Researcher: The target is phosphoribosyl-ATP pyrophosphatase from Beutenbergia cavernae: MKTFDELYAELTEKARTRPAGSRTVAELDAGVHAIGKKVLEEAAEAWMAAEHESDEATAEEISQLLYHAQVLMIARGIDLQAVYRHL

The starting nanobody is: QVQLQESGGGLVQAGGSLRLSCAAAGRTDSVKSTGWFRQAPGKEREFVGTMLLSLDITYYADSVKGRFIISRDNAKNTVYLQMNSLKPEDTAVYYCAAGSQLGRKAPHYDYWGQGTQVTVSS

Folding the sequences together gives this model.
Amino acid sequence: MKTFDELYAELTEKARTRPAGSRTVAELDAGVHAIGKKVLEEAAEAWMAAEHESDEATAEEISQLLYHAQVLMIARGIDLQAVYRHL
Amino acid sequence: QVQLQESGGGLVQAGGSLRLSCAAAGRTDSVKSTGWFRQAPGKEREFVGTMLLSLDITYYADSVKGRFIISRDNAKNTVYLQMNSLKPEDTAVYYCAAGSQLGRKAPHYDYWGQGTQVTVSS
């Protein structure tokens, strides 16, 4: 069970170490345009799950949205504090 | 608009070292990454390594991994490429590039320097 902060540390480490087969590395190599499309996709799936599916399905889609938001942050060099100060 | 200037190229014997500099001027607040590329005569430009400045993430092409190190000096708006254990196949014009995202592909970079020649003799 990972917190948002723990996930960010993990993804940052993946960006640094570039393990073979990593989805995170593949998305970072594809670039911000490709990552942005994934963010929109997951946002739409979270929305549709909230409208039409279970709480568990909705939570799962929100977790994927949060994952891709972090990949976008890393691609742009945005750390947690830069985001948190606007909350 | 960002201007980049490479320096530090030259002639070195195989096994030697050189340090290249990439000085940035202009609207550098938009620069998130600095990449190094190189082009040997008759070959395509290839990725050497990159640094995402705010998170200090670096990585390199397999051909230079373990021999080349990217570092920076924020006070001088300068990124360095330390090239160790140089081989004749490292001979190329080296370019620094600046962009708004982490990337290993040329289109990920918006601004380019003019290049500095590195020649490694056997």

Numbering runs sequentially along each chain, without an antibody scheme. Where is the site?

Modeller: It spans target helix residues including Ala15, Arg16, Asp29, Val32 and Ile74 to Arg76, and loop residues such as Arg18, Gly77 and Asp79. The nanobody approaches mainly through CDR2 and CDR3. All structures and outcomes here are computed predictions, untested by experiment.

Researcher: Which way, if any, does p.Ser100Asp move binding?

Modeller: Sharply downward, by prediction. Ser100 in CDR3 hydrogen-bonds through its backbone to target Arg76. Aspartate looks complementary, yet the mutant has no reliable placement; perhaps the charge disturbs the loop.

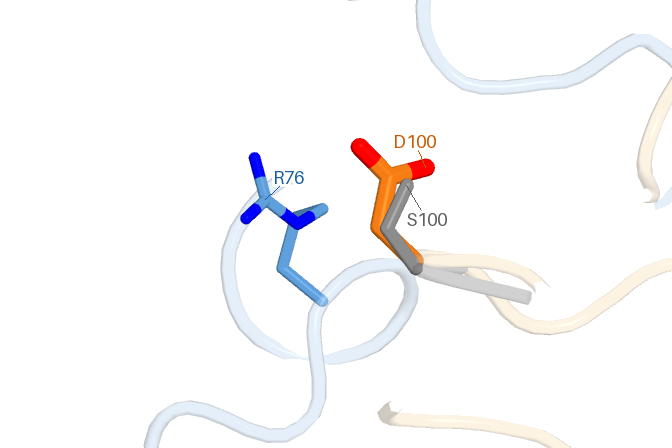
Close-up of p.Ser100Asp near target Arg76, with old side chains gray, new ones orange and target residues blue. These views use one predicted model apiece and draw its polar contacts as dashes; a bond that most other predictions lack is treated as absent in the text.

Researcher: Is binding preserved with p.Arg104Asn+p.Lys105Asn?

Modeller: Preserved and improved, as modelled. In CDR3, Arg104 lies against target Asp29 but near the like-charged target Arg18. Asn104 removes that likely repulsion and hydrogen-bonds to Asp29, while position 105 stays peripheral. Credit belongs to the pair, which becomes the baseline.

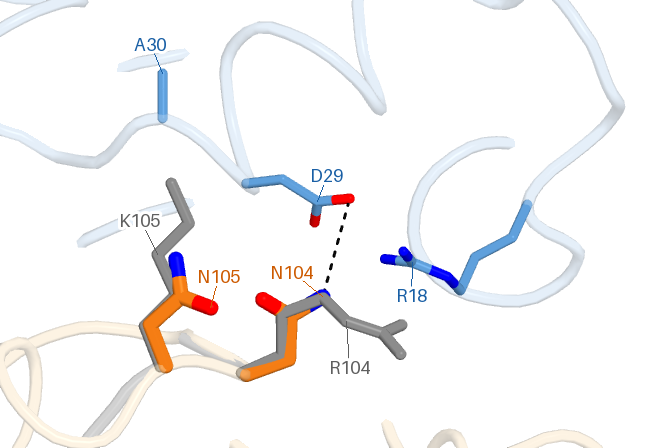
The changes p.Arg104Asn+p.Lys105Asn beside target Arg18, Asp29 and Ala30.

Researcher: Suppose we have p.Lys32Gln+p.Tyr59Trp. Is it a poorer binder?

Modeller: No, it is predicted to be about as good. Position 32 in CDR1 only grazes the target either way. In CDR2, Trp59 keeps tyrosine's contact with target Arg18, reaches Leu28 and hydrogen-bonds to Ala15's backbone, but binder Ile57 loses target Thr12. The baseline stays.

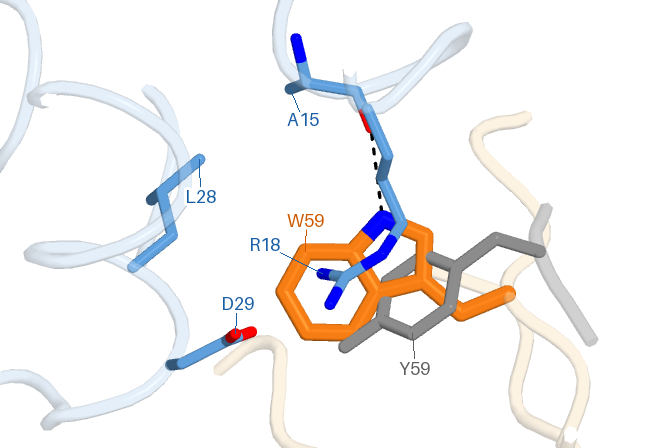
The change p.Tyr59Trp with target Ala15, Arg18 and Leu28.

Researcher: Does p.Leu55Asp weaken or strengthen binding?

Modeller: It greatly weakens predicted binding, leaving no dependable pose. Leu55 in CDR2 rests against target Gly77. Aspartate probably sacrifices nonpolar contact and brings negative charge near target Asp79.

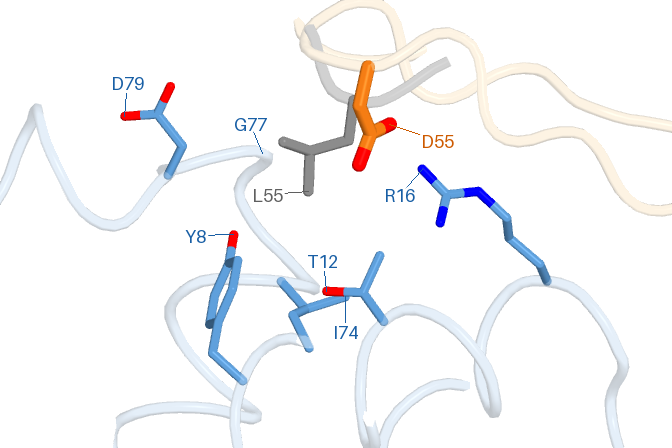
The change p.Leu55Asp, overlaid on the baseline pose, near target Ile74, Gly77 and Asp79.

Researcher: Would p.Thr58Tyr bind less well than the baseline?

Modeller: Yes, far less well in the prediction, with no convincing complex. Thr58 in CDR2 only brushes target Arg16, so its contacts don't explain this.

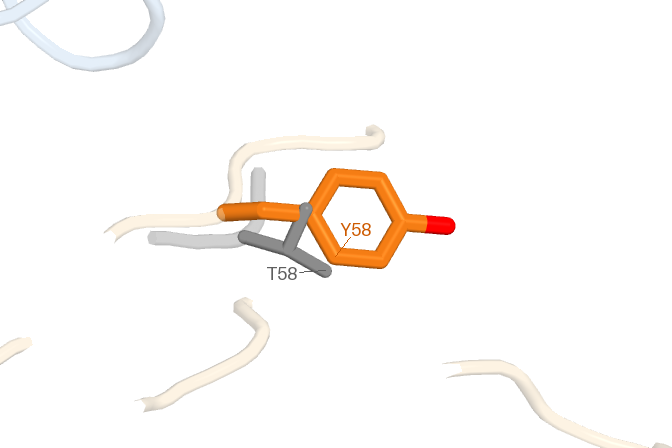
The change p.Thr58Tyr, with no target residue near enough to draw.

Researcher: In what direction does p.Asn104Gln move binding?

Modeller: Downward, as computed. Glutamine keeps the hydrogen bond to target Asp29, and binder Asn105 gains one to that residue's backbone. The contacts don't account for the decline, though the shorter amide may fit better. Asn104 stays.

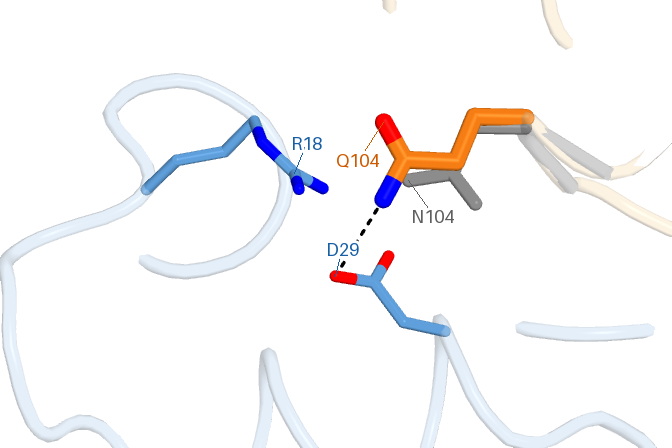
The change p.Asn104Gln beside target Arg18 and Asp29.

Researcher: Does binding hold up with p.Ile57Asn+p.Thr58Phe?

Modeller: No, predicted binding falls steeply and the placement becomes uncertain. Ile57 in CDR2 covers target Thr12, Ala15 and Arg16, which polar asparagine may do poorly. But position 58 again carries a ring, so either change could be responsible.

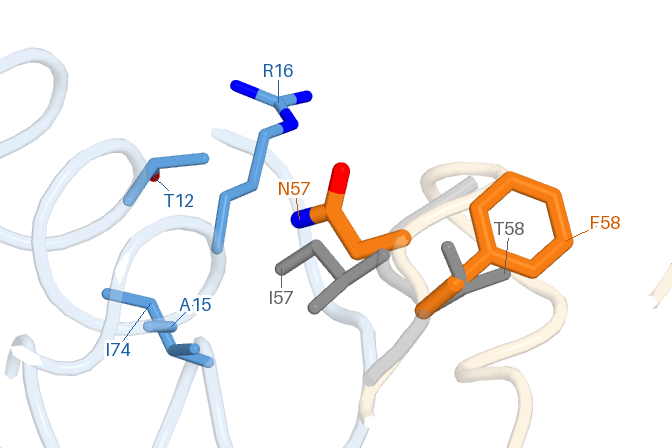
The changes p.Ile57Asn+p.Thr58Phe, overlaid on the baseline pose, near target Thr12, Ala15 and Arg16.

Researcher: Suppose p.Ile57Leu is present. Does binding suffer?

Modeller: No, it is expected to stay about level. Leucine loses target Thr12 but keeps Ala15 and Arg16, and binder Leu102 gains contact with target Ala75. Either aliphatic shape seems adequate; the baseline keeps isoleucine.

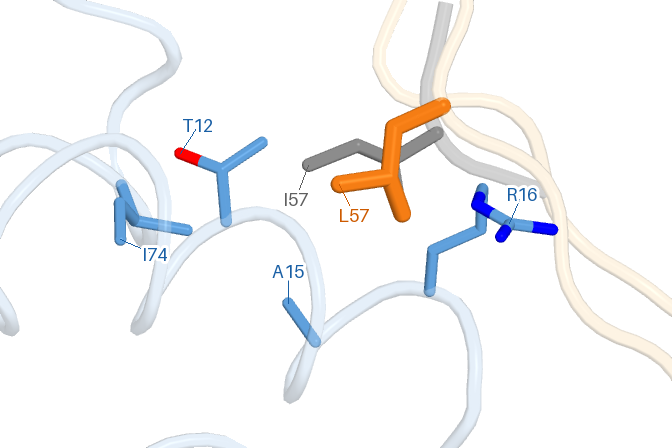
The change p.Ile57Leu against target Thr12, Ala15 and Arg16.

Researcher: Does p.His108Tyr strengthen binding or weaken it?

Modeller: It weakens modelled binding severely, with no trustworthy pose. His108 in CDR3 only skims target Asp29, Ala30 and Gly31, and such light contacts offer no clear explanation.

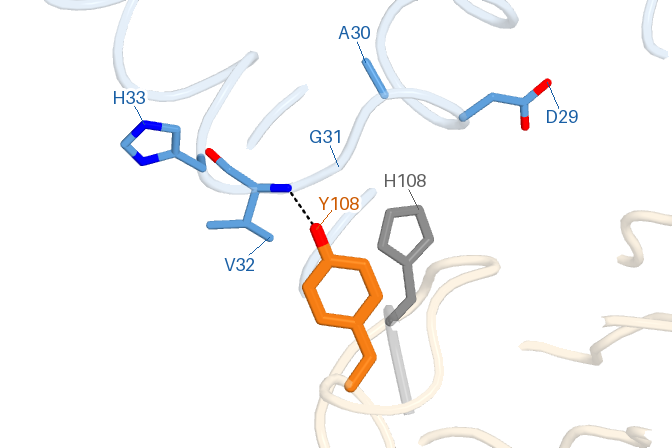
The change p.His108Tyr near target Asp29, Ala30 and Gly31.

Researcher: Would p.Lys32His+p.Ile57Thr bind less well than the baseline?

Modeller: Yes, much less well by prediction, and the complex is ill-defined. Binder Lys32 is marginal to target Arg76, while threonine offers less nonpolar surface than Ile57 to the target helix around Ala15. That is a plausible cause, but neither change is isolated.

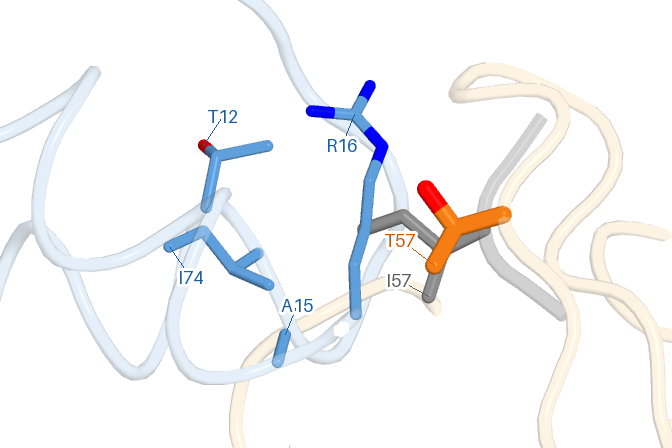
The change p.Ile57Thr, overlaid on the baseline pose, near target Thr12, Ala15 and Arg16.

Researcher: Where does p.Gln101Glu+p.His108Leu take binding?

Modeller: Far downward, as computed, without a settled pose. Gln101 in CDR3 lies against target Val32 and hydrogen-bonds to its backbone. Glutamate lacks the amide's donor group, which may matter, though replacing binder His108 could also be responsible.

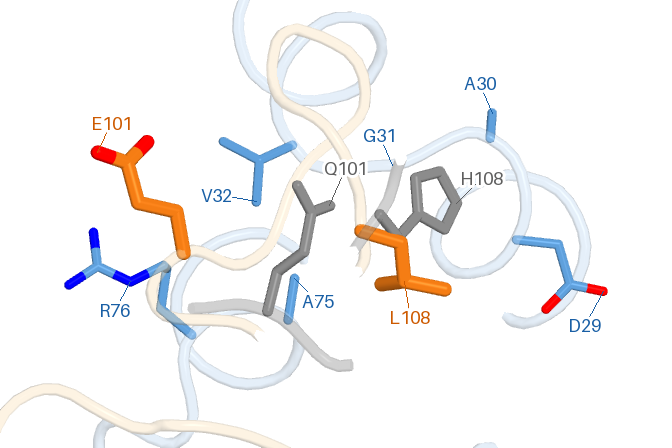
The changes p.Gln101Glu+p.His108Leu, overlaid on the baseline pose, near target Asp29, Gly31 and Val32.

Researcher: Is binding preserved with p.Leu53Phe?

Modeller: Preserved and improved, the prediction says. Neither side chain at this CDR2 position touches the target consistently, so direct contact doesn't explain it. Phenylalanine might help shape the loop. This mutant becomes the baseline.

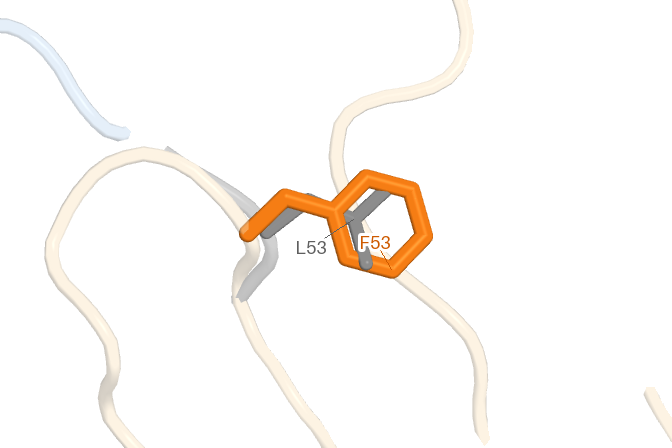
The change p.Leu53Phe, with no target residue within drawing range.

Researcher: Suppose we add p.Leu55Glu+p.Ser100Asn. Is the binder poorer?

Modeller: Yes, predicted to be much poorer, with no reliable placement. Leu55 now nestles against target Ile74, Gly77 and Asp79, its backbone hydrogen-bonded to Arg16. An acid probably suits that patch badly, but replacing binder Ser100, whose backbone meets target Arg76, may also contribute.

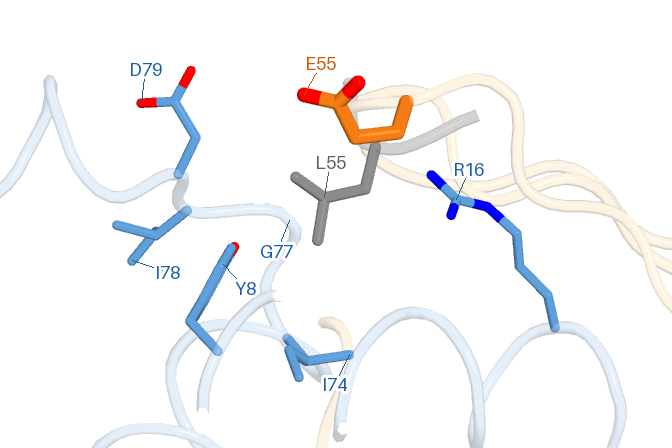
The change p.Leu55Glu, overlaid on the baseline pose, near target Ile74, Gly77 and Asp79.

Researcher: Does p.Ser54Gln+p.Asn104Lys weaken or strengthen binding?

Modeller: It weakens expected binding greatly, and no clear pose emerges. Ser54 in CDR2 hydrogen-bonds to target Gly77's backbone, where glutamine may be too long. Lysine replaces the amide bonded to target Asp29 and restores positive charge near Arg18. Their shares can't be separated.

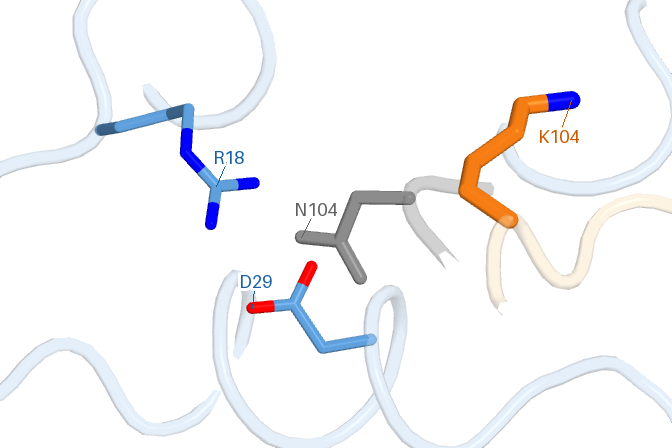
The change p.Asn104Lys, overlaid on the baseline pose, beside target Arg18 and Asp29.

Researcher: Would p.Leu52Tyr bind less well than the baseline?

Modeller: Yes, far less well as modelled, with no credible docking. Leu52 in CDR2 sits against target Gly77. Glycine permits a close approach, which may leave no room for tyrosine's ring.

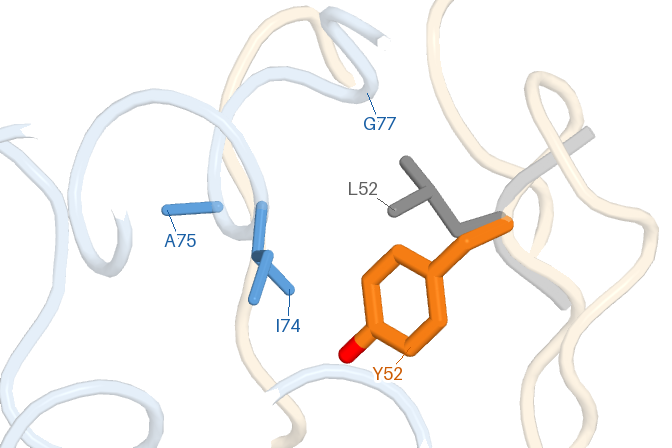
The change p.Leu52Tyr, overlaid on the baseline pose, near target Ile74, Ala75 and Gly77.

Researcher: Which way does p.His108Val move binding?

Modeller: Steeply downward in the prediction, leaving the pose unresolved. In this baseline, His108 hydrogen-bonds to target Asp29's backbone, which valine's side chain cannot do. Given the tyrosine result, histidine's size and polarity may both matter.

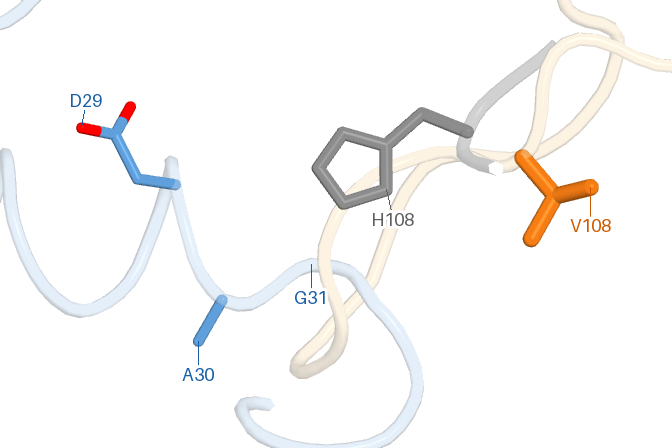
The change p.His108Val, overlaid on the baseline pose, near target Asp29, Ala30 and Gly31.

Researcher: Is binding maintained with p.Tyr59Ser?

Modeller: No, computed binding is greatly reduced. Tyr59 lies along target Arg18 and hydrogen-bonds to it, whereas serine scarcely reaches it. Binder Leu55 also loses target Asp79, and binder Ile57 loses target Arg16, suggesting that the ring supports the wider CDR2 contact.

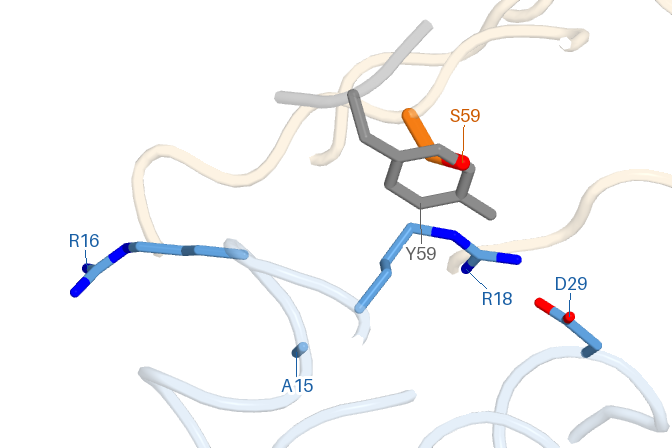
The change p.Tyr59Ser with target Ala15, Arg16 and Arg18.

Researcher: Suppose p.Ser54Leu+p.Asp56Asn is present. Is the binder poorer?

Modeller: Yes, much poorer by prediction, with no firm placement. Leucine lacks Ser54's hydroxyl for bonding to target Gly77. Asparagine removes the charge of CDR2's Asp56, which lightly contacts target Arg16. Either could matter.

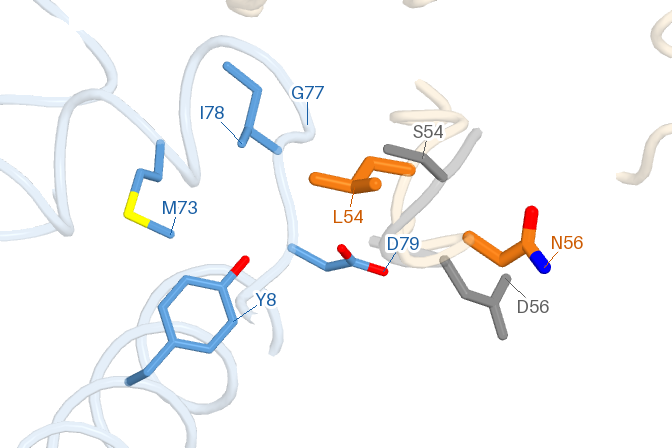
The changes p.Ser54Leu+p.Asp56Asn, overlaid on the baseline pose, near target Gly77, Ile78 and Asp79.

Researcher: Which design is best overall?

Modeller: The one carrying p.Leu53Phe+p.Arg104Asn+p.Lys105Asn. It is predicted to bind far better than the start, with moderate confidence in its interface. Its sequence is: QVQLQESGGGLVQAGGSLRLSCAAAGRTDSVKSTGWFRQAPGKEREFVGTMLFSLDITYYADSVKGRFIISRDNAKNTVYLQMNSLKPEDTAVYYCAAGSQLGNNAPHYDYWGQGTQVTVSS

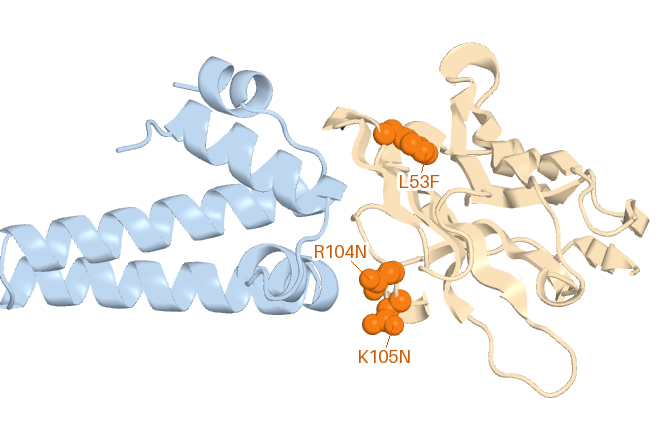
The whole final complex, with the target pale blue, the binder pale orange and side chains that differ from the start as orange spheres.

Researcher: What does this target want from a binder?

Modeller: In CDR2, the predictions favor leucines at 52 and 55 and serine at 54 around target Gly77, isoleucine or leucine at 57 against target Ala15 and Arg16, and an aromatic ring at 59 along target Arg18. Phe53 is favored without steady contact.

In CDR3, they favor keeping Ser100 and Leu102, whose backbones bond to target Arg76 and Ala75, and Gln101 against target Val32. Target Asp29 is best served by binder Asn104, accompanied by Asn105, and His108.

They argue against aspartate at binder positions 55 or 100, tyrosine at 52 or 58, serine at 59, lengthening Asn104 and replacing His108. Evidence against polar residues at 57, larger ones at 54 and positive charge at 104 is less certain, because it comes from combined changes.